Scientist: The target is an Rrf2 family transcriptional regulator from Pseudomonadota: MILSRTSQYAVQALIYMATQPDATPVLNKDIAAKLGVPAPYLAKILQSLAKGNLLFSFRGRLGGFCLREGGEKITLMQIFLLTEGPAFTQSCLLGLKKCSDETACPLHFRWVPVKKKIIDLLHETTLDKLAKAVESGKYRLADVPGLLFEQVKA

The starting minibinder is: SKKEELAFLKYVEEQLEEILEKLKKKIHKYDSAIKKKGESGELARKLRRTKNKYRPLNAIYQIVYARIEELKEELQ

Backbone model:
Amino acid sequence: MILSRTSQYAVQALIYMATQPDATPVLNKDIAAKLGVPAPYLAKILQSLAKGNLLFSFRGRLGGFCLREGGEKITLMQIFLLTEGPAFTQSCLLGLKKCSDETACPLHFRWVPVKKKIIDLLHETTLDKLAKAVESGKYRLADVPGLLFEQVKA
Amino acid sequence: SKKEELAFLKYVEEQLEEILEKLKKKIHKYDSAIKKKGESGELARKLRRTKNKYRPLNAIYQIVYARIEELKEELQ
Repeated sequence: MILSRTSQYAVQALIYMATQPDATPVLNKDIAAKLGVPAPYLAKILQSLAKGNLLFSFRGRLGGFCLREGGEKITLMQIFLLTEGPAFTQSCLLGLKKCSDETACPLHFRWVPVKKKIIDLLHETTLDKLAKAVESGKYRLADVPGLLFEQVKA
Repeated sequence: SKKEELAFLKYVEEQLEEILEKLKKKIHKYDSAIKKKGESGELARKLRRTKNKYRPLNAIYQIVYARIEELKEELQ
């Protein structure tokens, strides 16, 4: 599965915020420094997530972003529907055109069962689970998208 | 006057920022201690109480910030 750079950074930013206290905003510049991402690029991603009600946005010198109440239970599916668009589950996920049984590419019917397992994983994976994995020291924040697909192999 | 209101609100903004900075430091201190030592009933209560002070003051801060920005536009 090929995720956009926006989706990858959105997941990483949200996981980072899930490791922080939920009452105090985190500045865009501090998140950008943590991820190694240009701050203006990250700011656009975070504003989009706030418009999608995954984050609260606060103004002023003590402003920034924090997860909404209960945000630790936000799923990867919720994130990707916002960052990839509402038709995300109907896409090929391989980065090809939208596939259906009527417009199937040569890989479609072999791919459908794998795609269903990936979709189920995205519905089941929450920010708190990913934050715990990163906080344990076993996994790096930058490696999180790659780790998701290793689970599908089994 | 609008100029007098702006000056007063900037003073209020500065006072709120001082208080919020102190509360934010306490929140991070308690959160970090819980992660290092494990949760205790005392630390959990201190963290919860400090967050409960922070949230309403931050809401007031956002209102004050927004009015300051309105006044700046009206006075330019």

Colleague: All structures and binding effects here are computed and would need confirming by experiment.

Scientist: Binder Glu21 forms a salt bridge with target Arg61 and rests against Leu62, while binder Asn58 grazes target Pro25 and Phe58. What affinity change is expected for E21P with N58S?

Colleague: A large predicted decrease, with no reliable binding pose, so the start remains the working design. Proline removes the charge and may distort the first helix, though N58S could contribute.

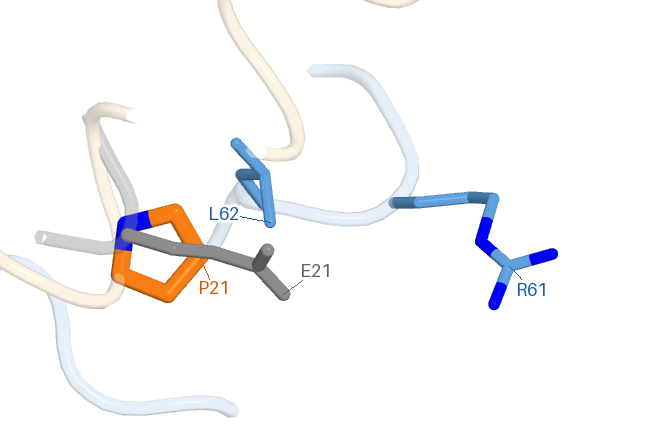
E21P beside target Arg61 and Leu62; close-ups show old side chains in gray, new ones in orange and target residues in blue. Each close-up shows one of several predicted models, with close polar atoms joined by dashes; the text follows the consensus of the predictions, so the two can differ.

Scientist: Binder Glu17 also pairs with target Arg61 and touches Leu62. Binder Gln62 lies against target Phe58 and Arg59, hydrogen bonding to the latter's backbone. What would E17Q with Q62M do to binding?

Colleague: Probably weaken it greatly. No convincing complex emerges, perhaps because both a salt bridge and a hydrogen bond are sacrificed.

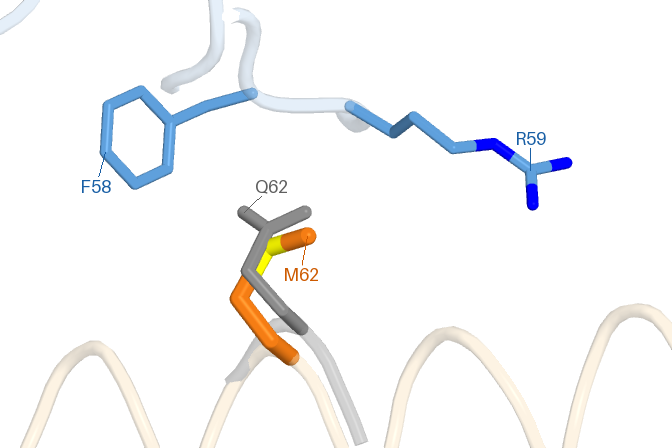
Q62M overlaid on the earlier pose, with target Phe58 and Arg59.

Scientist: Can I order E17L, K24L and Y65D together without losing binding? Besides Glu17, that replaces Lys24, which touches target Thr24 and bonds to Pro25's backbone, and Tyr65, which covers target Arg59 and Gly60.

Colleague: No, predicted binding drops sharply and the pose becomes uncertain. Leucines cannot make those polar contacts, and aspartate lacks tyrosine's broad ring. Any of these losses might be responsible.

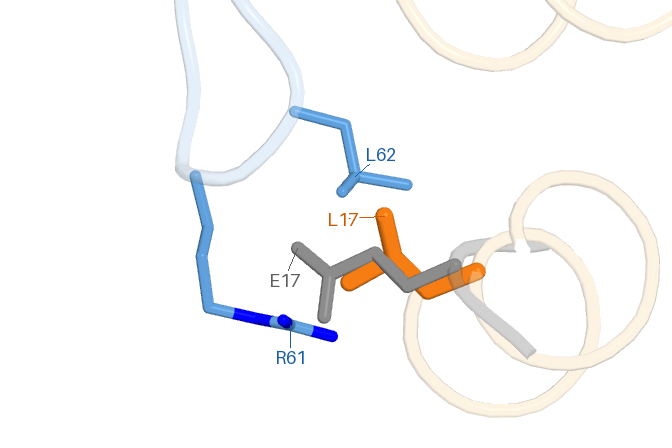
E17L overlaid on the earlier pose, with target Arg61 and Leu62.

Scientist: Binder Arg55 pairs with target Asp22 and touches Ala23. What is expected from R55Q, with N58I and Q62I at the positions facing target Phe58?

Colleague: A steep fall in predicted affinity, without a dependable pose. Arg55's charge and Gln62's amide both disappear, and two beta-branched residues may suit the second helix poorly.

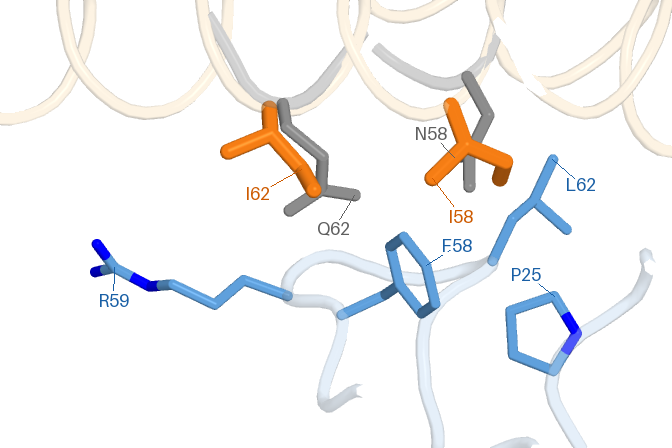
Q62I and N58I overlaid on the earlier pose, with target Pro25, Phe58, Arg59 and Leu62.

Scientist: How would Q62H alone affect binding, given glutamine's bond to the backbone of target Arg59?

Colleague: It would probably be much weaker, and the binder finds no clear placement. Histidine can hydrogen bond, but its ring may not reproduce glutamine's reach and geometry.

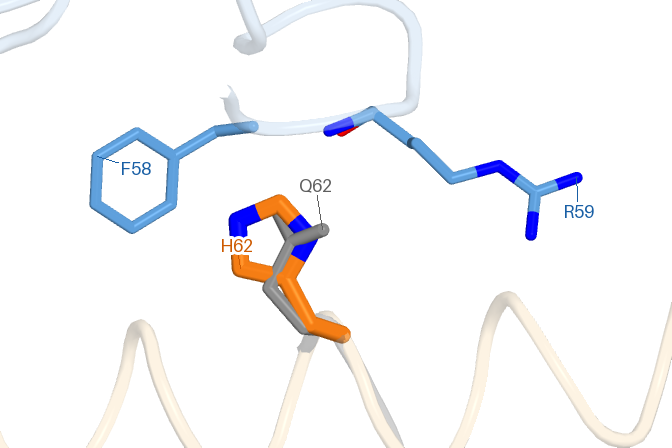
Q62H overlaid on the earlier pose, with target Phe58 and Arg59.

Scientist: Binder Leu20 contacts target Leu62, and binder His28 touches target Pro21 and hydrogen bonds to Thr24. Is L20I with H28G safe to order?

Colleague: No, expect a major loss, with no trustworthy pose. Glycine removes the histidine's contacts and may loosen the helix, while isoleucine reshapes the leucine contact. Their effects cannot be separated.

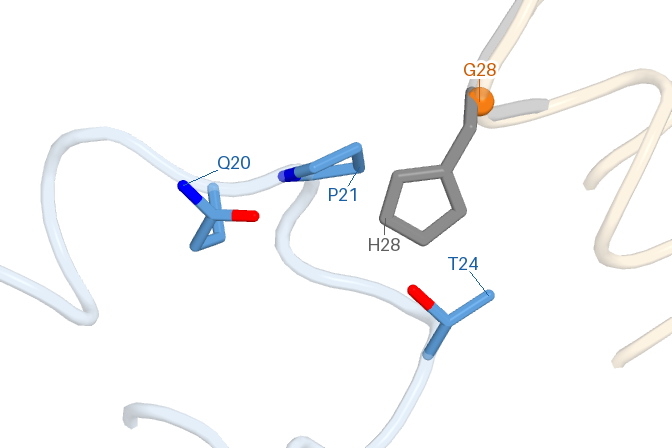
H28G overlaid on the earlier pose, with target Gln20, Pro21 and Thr24.

Scientist: What affinity change should I expect from L20I with I27L and D31N? Binder Ile27 and Asp31 both touch target Pro21, and Ile27 also meets Thr24.

Colleague: A large computed decrease, with the docking unresolved. These are conservative mutations, and the contacts offer no clear explanation.

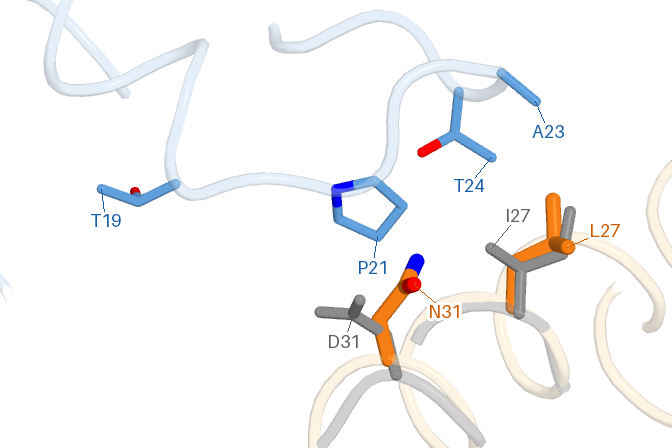
I27L and D31N overlaid on the earlier pose, with target Thr19, Pro21, Ala23 and Thr24.

Scientist: Binder Tyr54 lies across target Ala23, Thr24 and Pro25. What would Y54R do?

Colleague: Probably weaken binding severely, leaving no credible pose. That uncharged stretch seems to favor a flat ring over a flexible, charged chain.

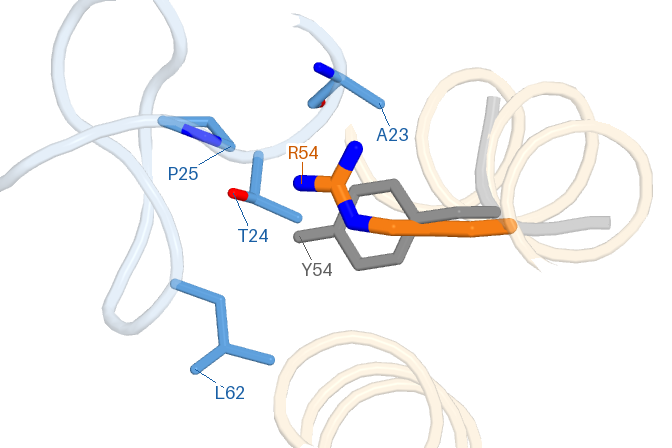
Y54R overlaid on the earlier pose, with target Ala23, Thr24, Pro25 and Leu62.

Scientist: Can I order L20T by itself, changing the contact with target Leu62, and keep binding?

Colleague: No, binding likely plummets, and the complex is poorly defined. Threonine is shorter and more polar. Like isoleucine, it also branches close to the backbone, so leucine's shape may matter.

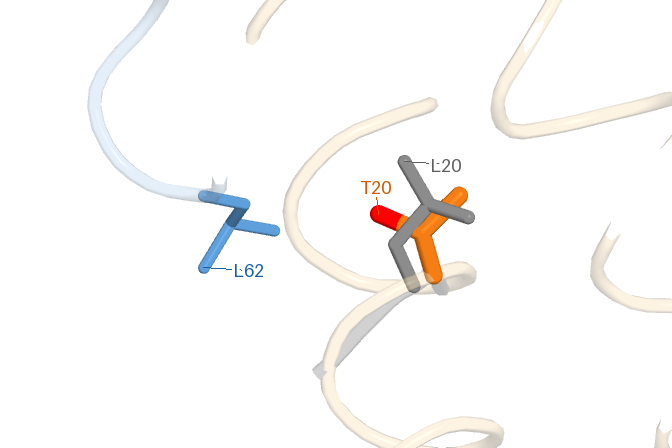
L20T overlaid on the earlier pose, with target Leu62.

Scientist: Binder Lys35 bonds to target Thr19's backbone and pairs with Glu135. What is expected from K35E plus E21Y, which replaces a partner of target Arg61?

Colleague: A large drop in modelled affinity, with no settled pose. Both mutations remove salt bridges, and the new glutamate could repel target Glu135.

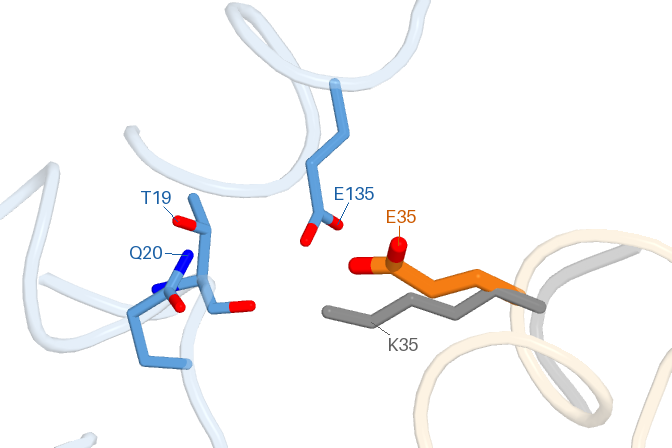
K35E overlaid on the earlier pose, with target Thr19, Gln20 and Glu135.

Scientist: What would E17D, E21D and H28Y do together? They alter both acids at target Arg61 and the histidine bonded to target Thr24.

Colleague: Probably weaken binding a great deal; no pose stands out. The charges survive, so shortening both acids at once or replacing histidine with a larger ring might be the cause.

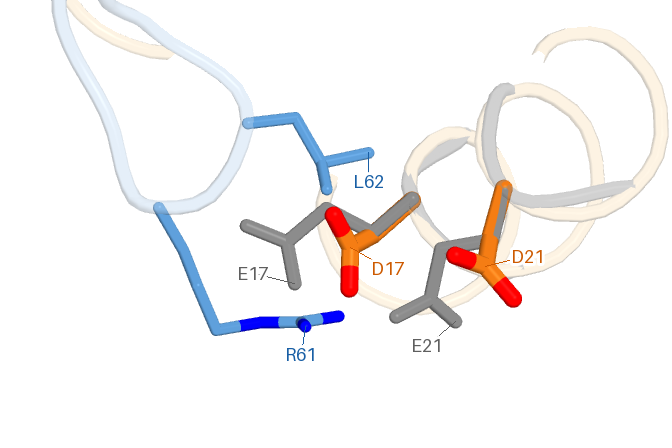
E17D and E21D overlaid on the earlier pose, with target Arg61 and Leu62.

Scientist: Could I order I27Y, at the contact with target Pro21 and Thr24, without risking binding?

Colleague: No, the prediction is far worse and gives no reliable arrangement. Tyrosine may be too bulky against this loop. The working design is still the original.

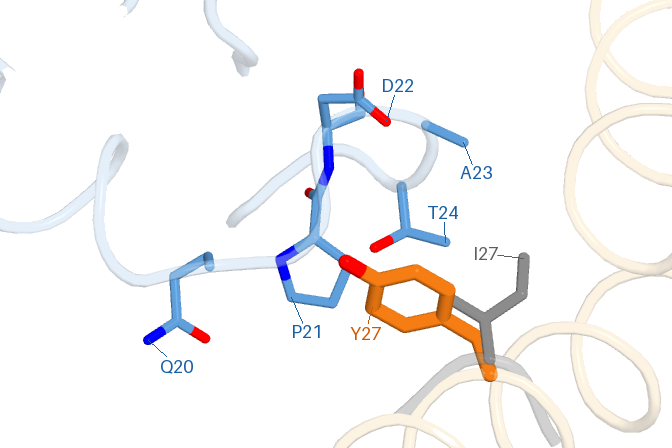
I27Y overlaid on the earlier pose, with target residues Gln20 through Thr24.

Scientist: What affinity change is expected for Y54F with A66D? Tyr54 covers target Ala23 through Pro25, and Ala66 has no lasting target contact.

Colleague: A predicted increase, and this becomes the working design. Phe54 keeps the same contacts, so the hydroxyl appears dispensable. Asp66 forms a salt bridge with target Arg59, and binder Gln62 gains another hydrogen bond to that arginine. Those additions plausibly help, although this step isolates neither mutation.

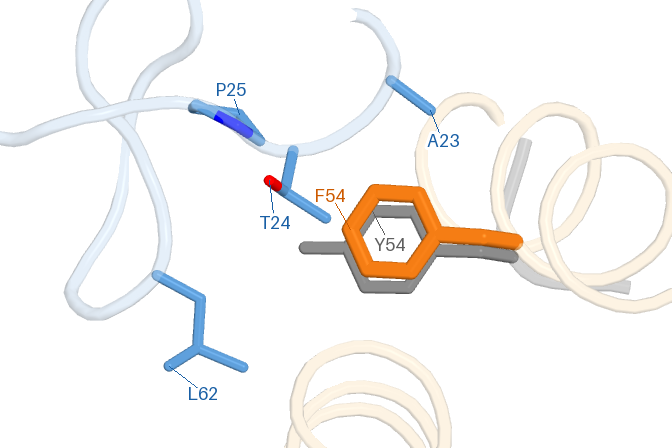
Y54F with target Ala23, Thr24, Pro25 and Leu62.

Scientist: In that design, binder Asn58 touches target Phe58. What would N58F do to binding?

Colleague: Probably strengthen it, so it joins the working design. The new ring contacts both target Pro25 and Phe58, while binder Lys24 loses its bond to Pro25's backbone. The added hydrophobic packing seems to outweigh that loss. Serine and isoleucine here came with other mutations, so they make poor comparisons.

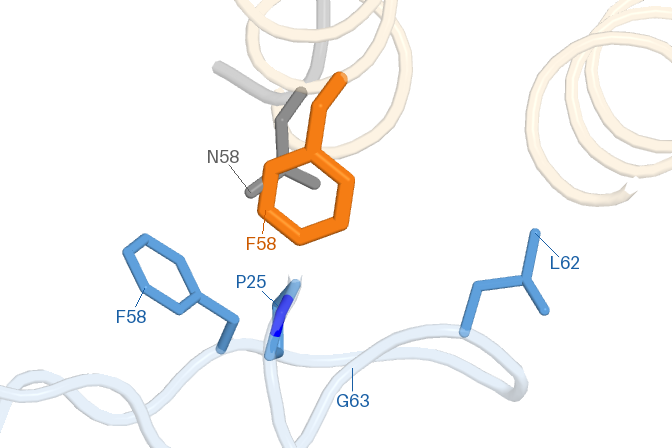
N58F with target Pro25, Phe58, Leu62 and Gly63.

Scientist: Can I add H28L and Q62Y without losing binding? His28 meets target Pro21 and Thr24, and Gln62 touches target Phe58 and bonds twice to Arg59.

Colleague: No, binding is expected to fall heavily, with no convincing pose. Leucine cannot hydrogen bond to Thr24, and tyrosine is unlikely to stand in for glutamine's amide.

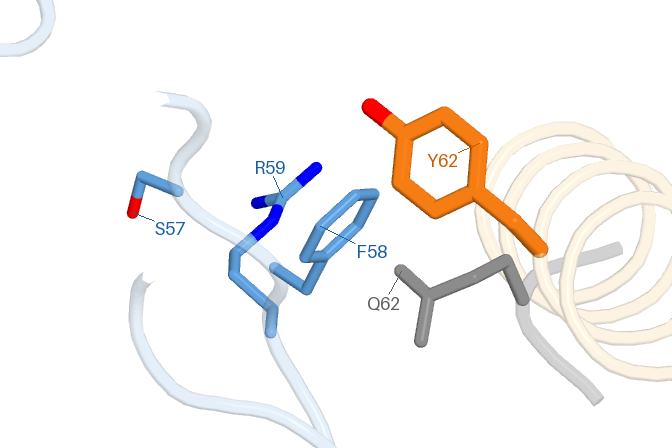
Q62Y with target Ser57, Phe58 and Arg59.

Scientist: Binder Asp66 rests against target Arg59 and forms a salt bridge with it. What is expected from D66Y?

Colleague: A large decrease in predicted affinity. Tyr66 still touches Arg59, but the salt bridge is gone, and binder Gln62 loses its packing and extra hydrogen bond to that residue. Aspartate may hold the arginine where glutamine can reach it, so Asp66 stays.

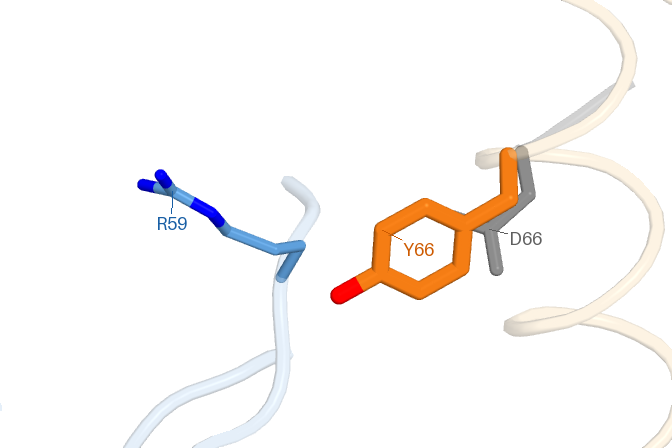
D66Y with target Arg59.

Scientist: Binder Tyr61 bonds to the backbone of target Arg61 and Leu62 and lies against that leucine. What would Y61P do, together with E21M and Q62S, which replace partners of target Arg61 and Arg59?

Colleague: Probably weaken binding drastically, with no secure placement. All three alter polar contacts to the same loop, and proline may also kink the second helix.

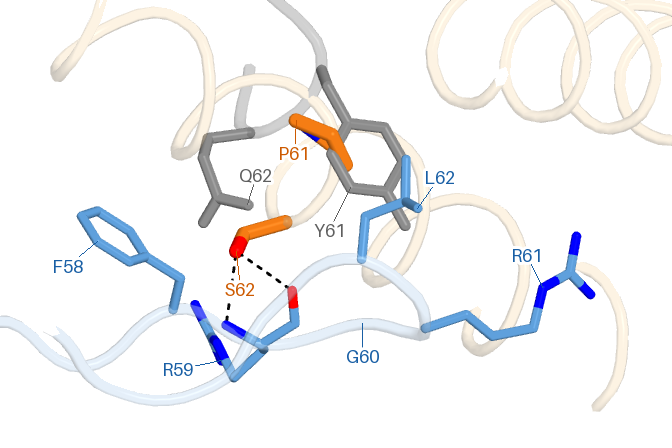
Q62S and Y61P with target residues Phe58 through Leu62.

Scientist: Is Q62G alone safe to order, given Gln62's contacts with target Phe58 and Arg59?

Colleague: No, binding likely drops a long way. Gly62 makes no persistent target contact. Together with the histidine result, this suggests that glutamine's length and amide both matter. The working design keeps it.

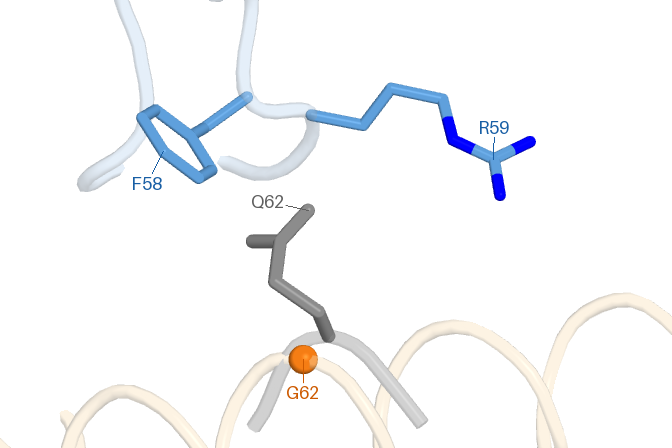
Q62G with target Phe58 and Arg59.

Scientist: What affinity change is expected for S1G, E21D and D31H? Ser1 has no stable target contact, Glu21 meets target Arg61 and Leu62, and Asp31 touches target Pro21.

Colleague: A computed increase, and all three enter the working design. His31 bonds to target Thr19's backbone and contacts Gln20 and Pro21. Asp21 keeps the Arg61 salt bridge but leaves Leu62, which binder Phe58 now touches. Gly1 makes no regular contact. Histidine's broader fit is a plausible reason, though the credit cannot be divided. E21D is evidently tolerated here, unlike in its earlier combination.

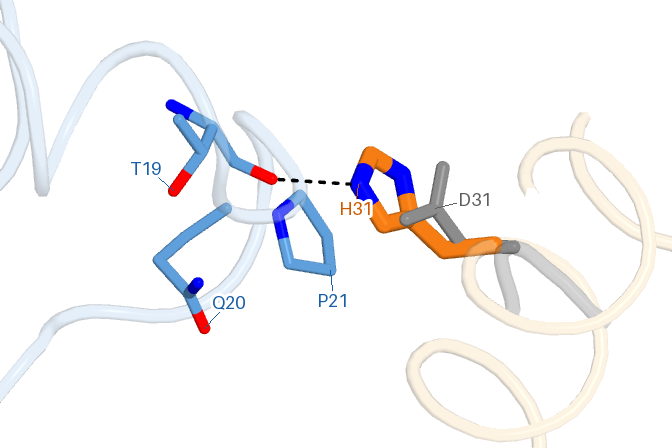
D31H with target Thr19, Gln20 and Pro21.

Scientist: Which design is best overall?

Colleague: This one, carrying S1G, E21D, D31H, Y54F, N58F and A66D. Its modelled interface is confident, and it is predicted to bind far better than the start: GKKEELAFLKYVEEQLEEILDKLKKKIHKYHSAIKKKGESGELARKLRRTKNKFRPLFAIYQIVYDRIEELKEELQ

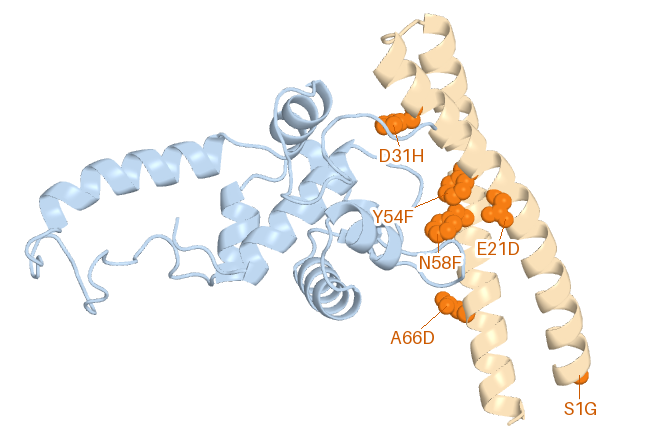
The final complex, with the target pale blue, the binder pale orange and side chains that differ from the start as orange spheres.

Scientist: What does this target want from a binder?

Colleague: The predictions favor a close fit to two target loops. Along Phe58 through Leu62, they favor binder acids at 17 and 21 for Arg61, aspartate at 66 for Arg59, and Gln62 and Tyr61 for backbone hydrogen bonds. Binder Leu20 and Tyr65 supply packing.

Along target Thr19 through Pro25, they favor an aromatic ring at binder position 54, compact Ile27, and hydrogen bonding histidines at 28 and 31. Binder Phe58 spans both loops, while Lys51 and Arg55 pair with target Asp22, and Lys35 with target Glu135.

The predictions argue against replacing Gln62, putting threonine at 20, tyrosine at 27 or 66, or arginine at 54. Removing salt bridges and putting proline or glycine within the helices also look unfavorable, though much of that evidence comes from combined mutations.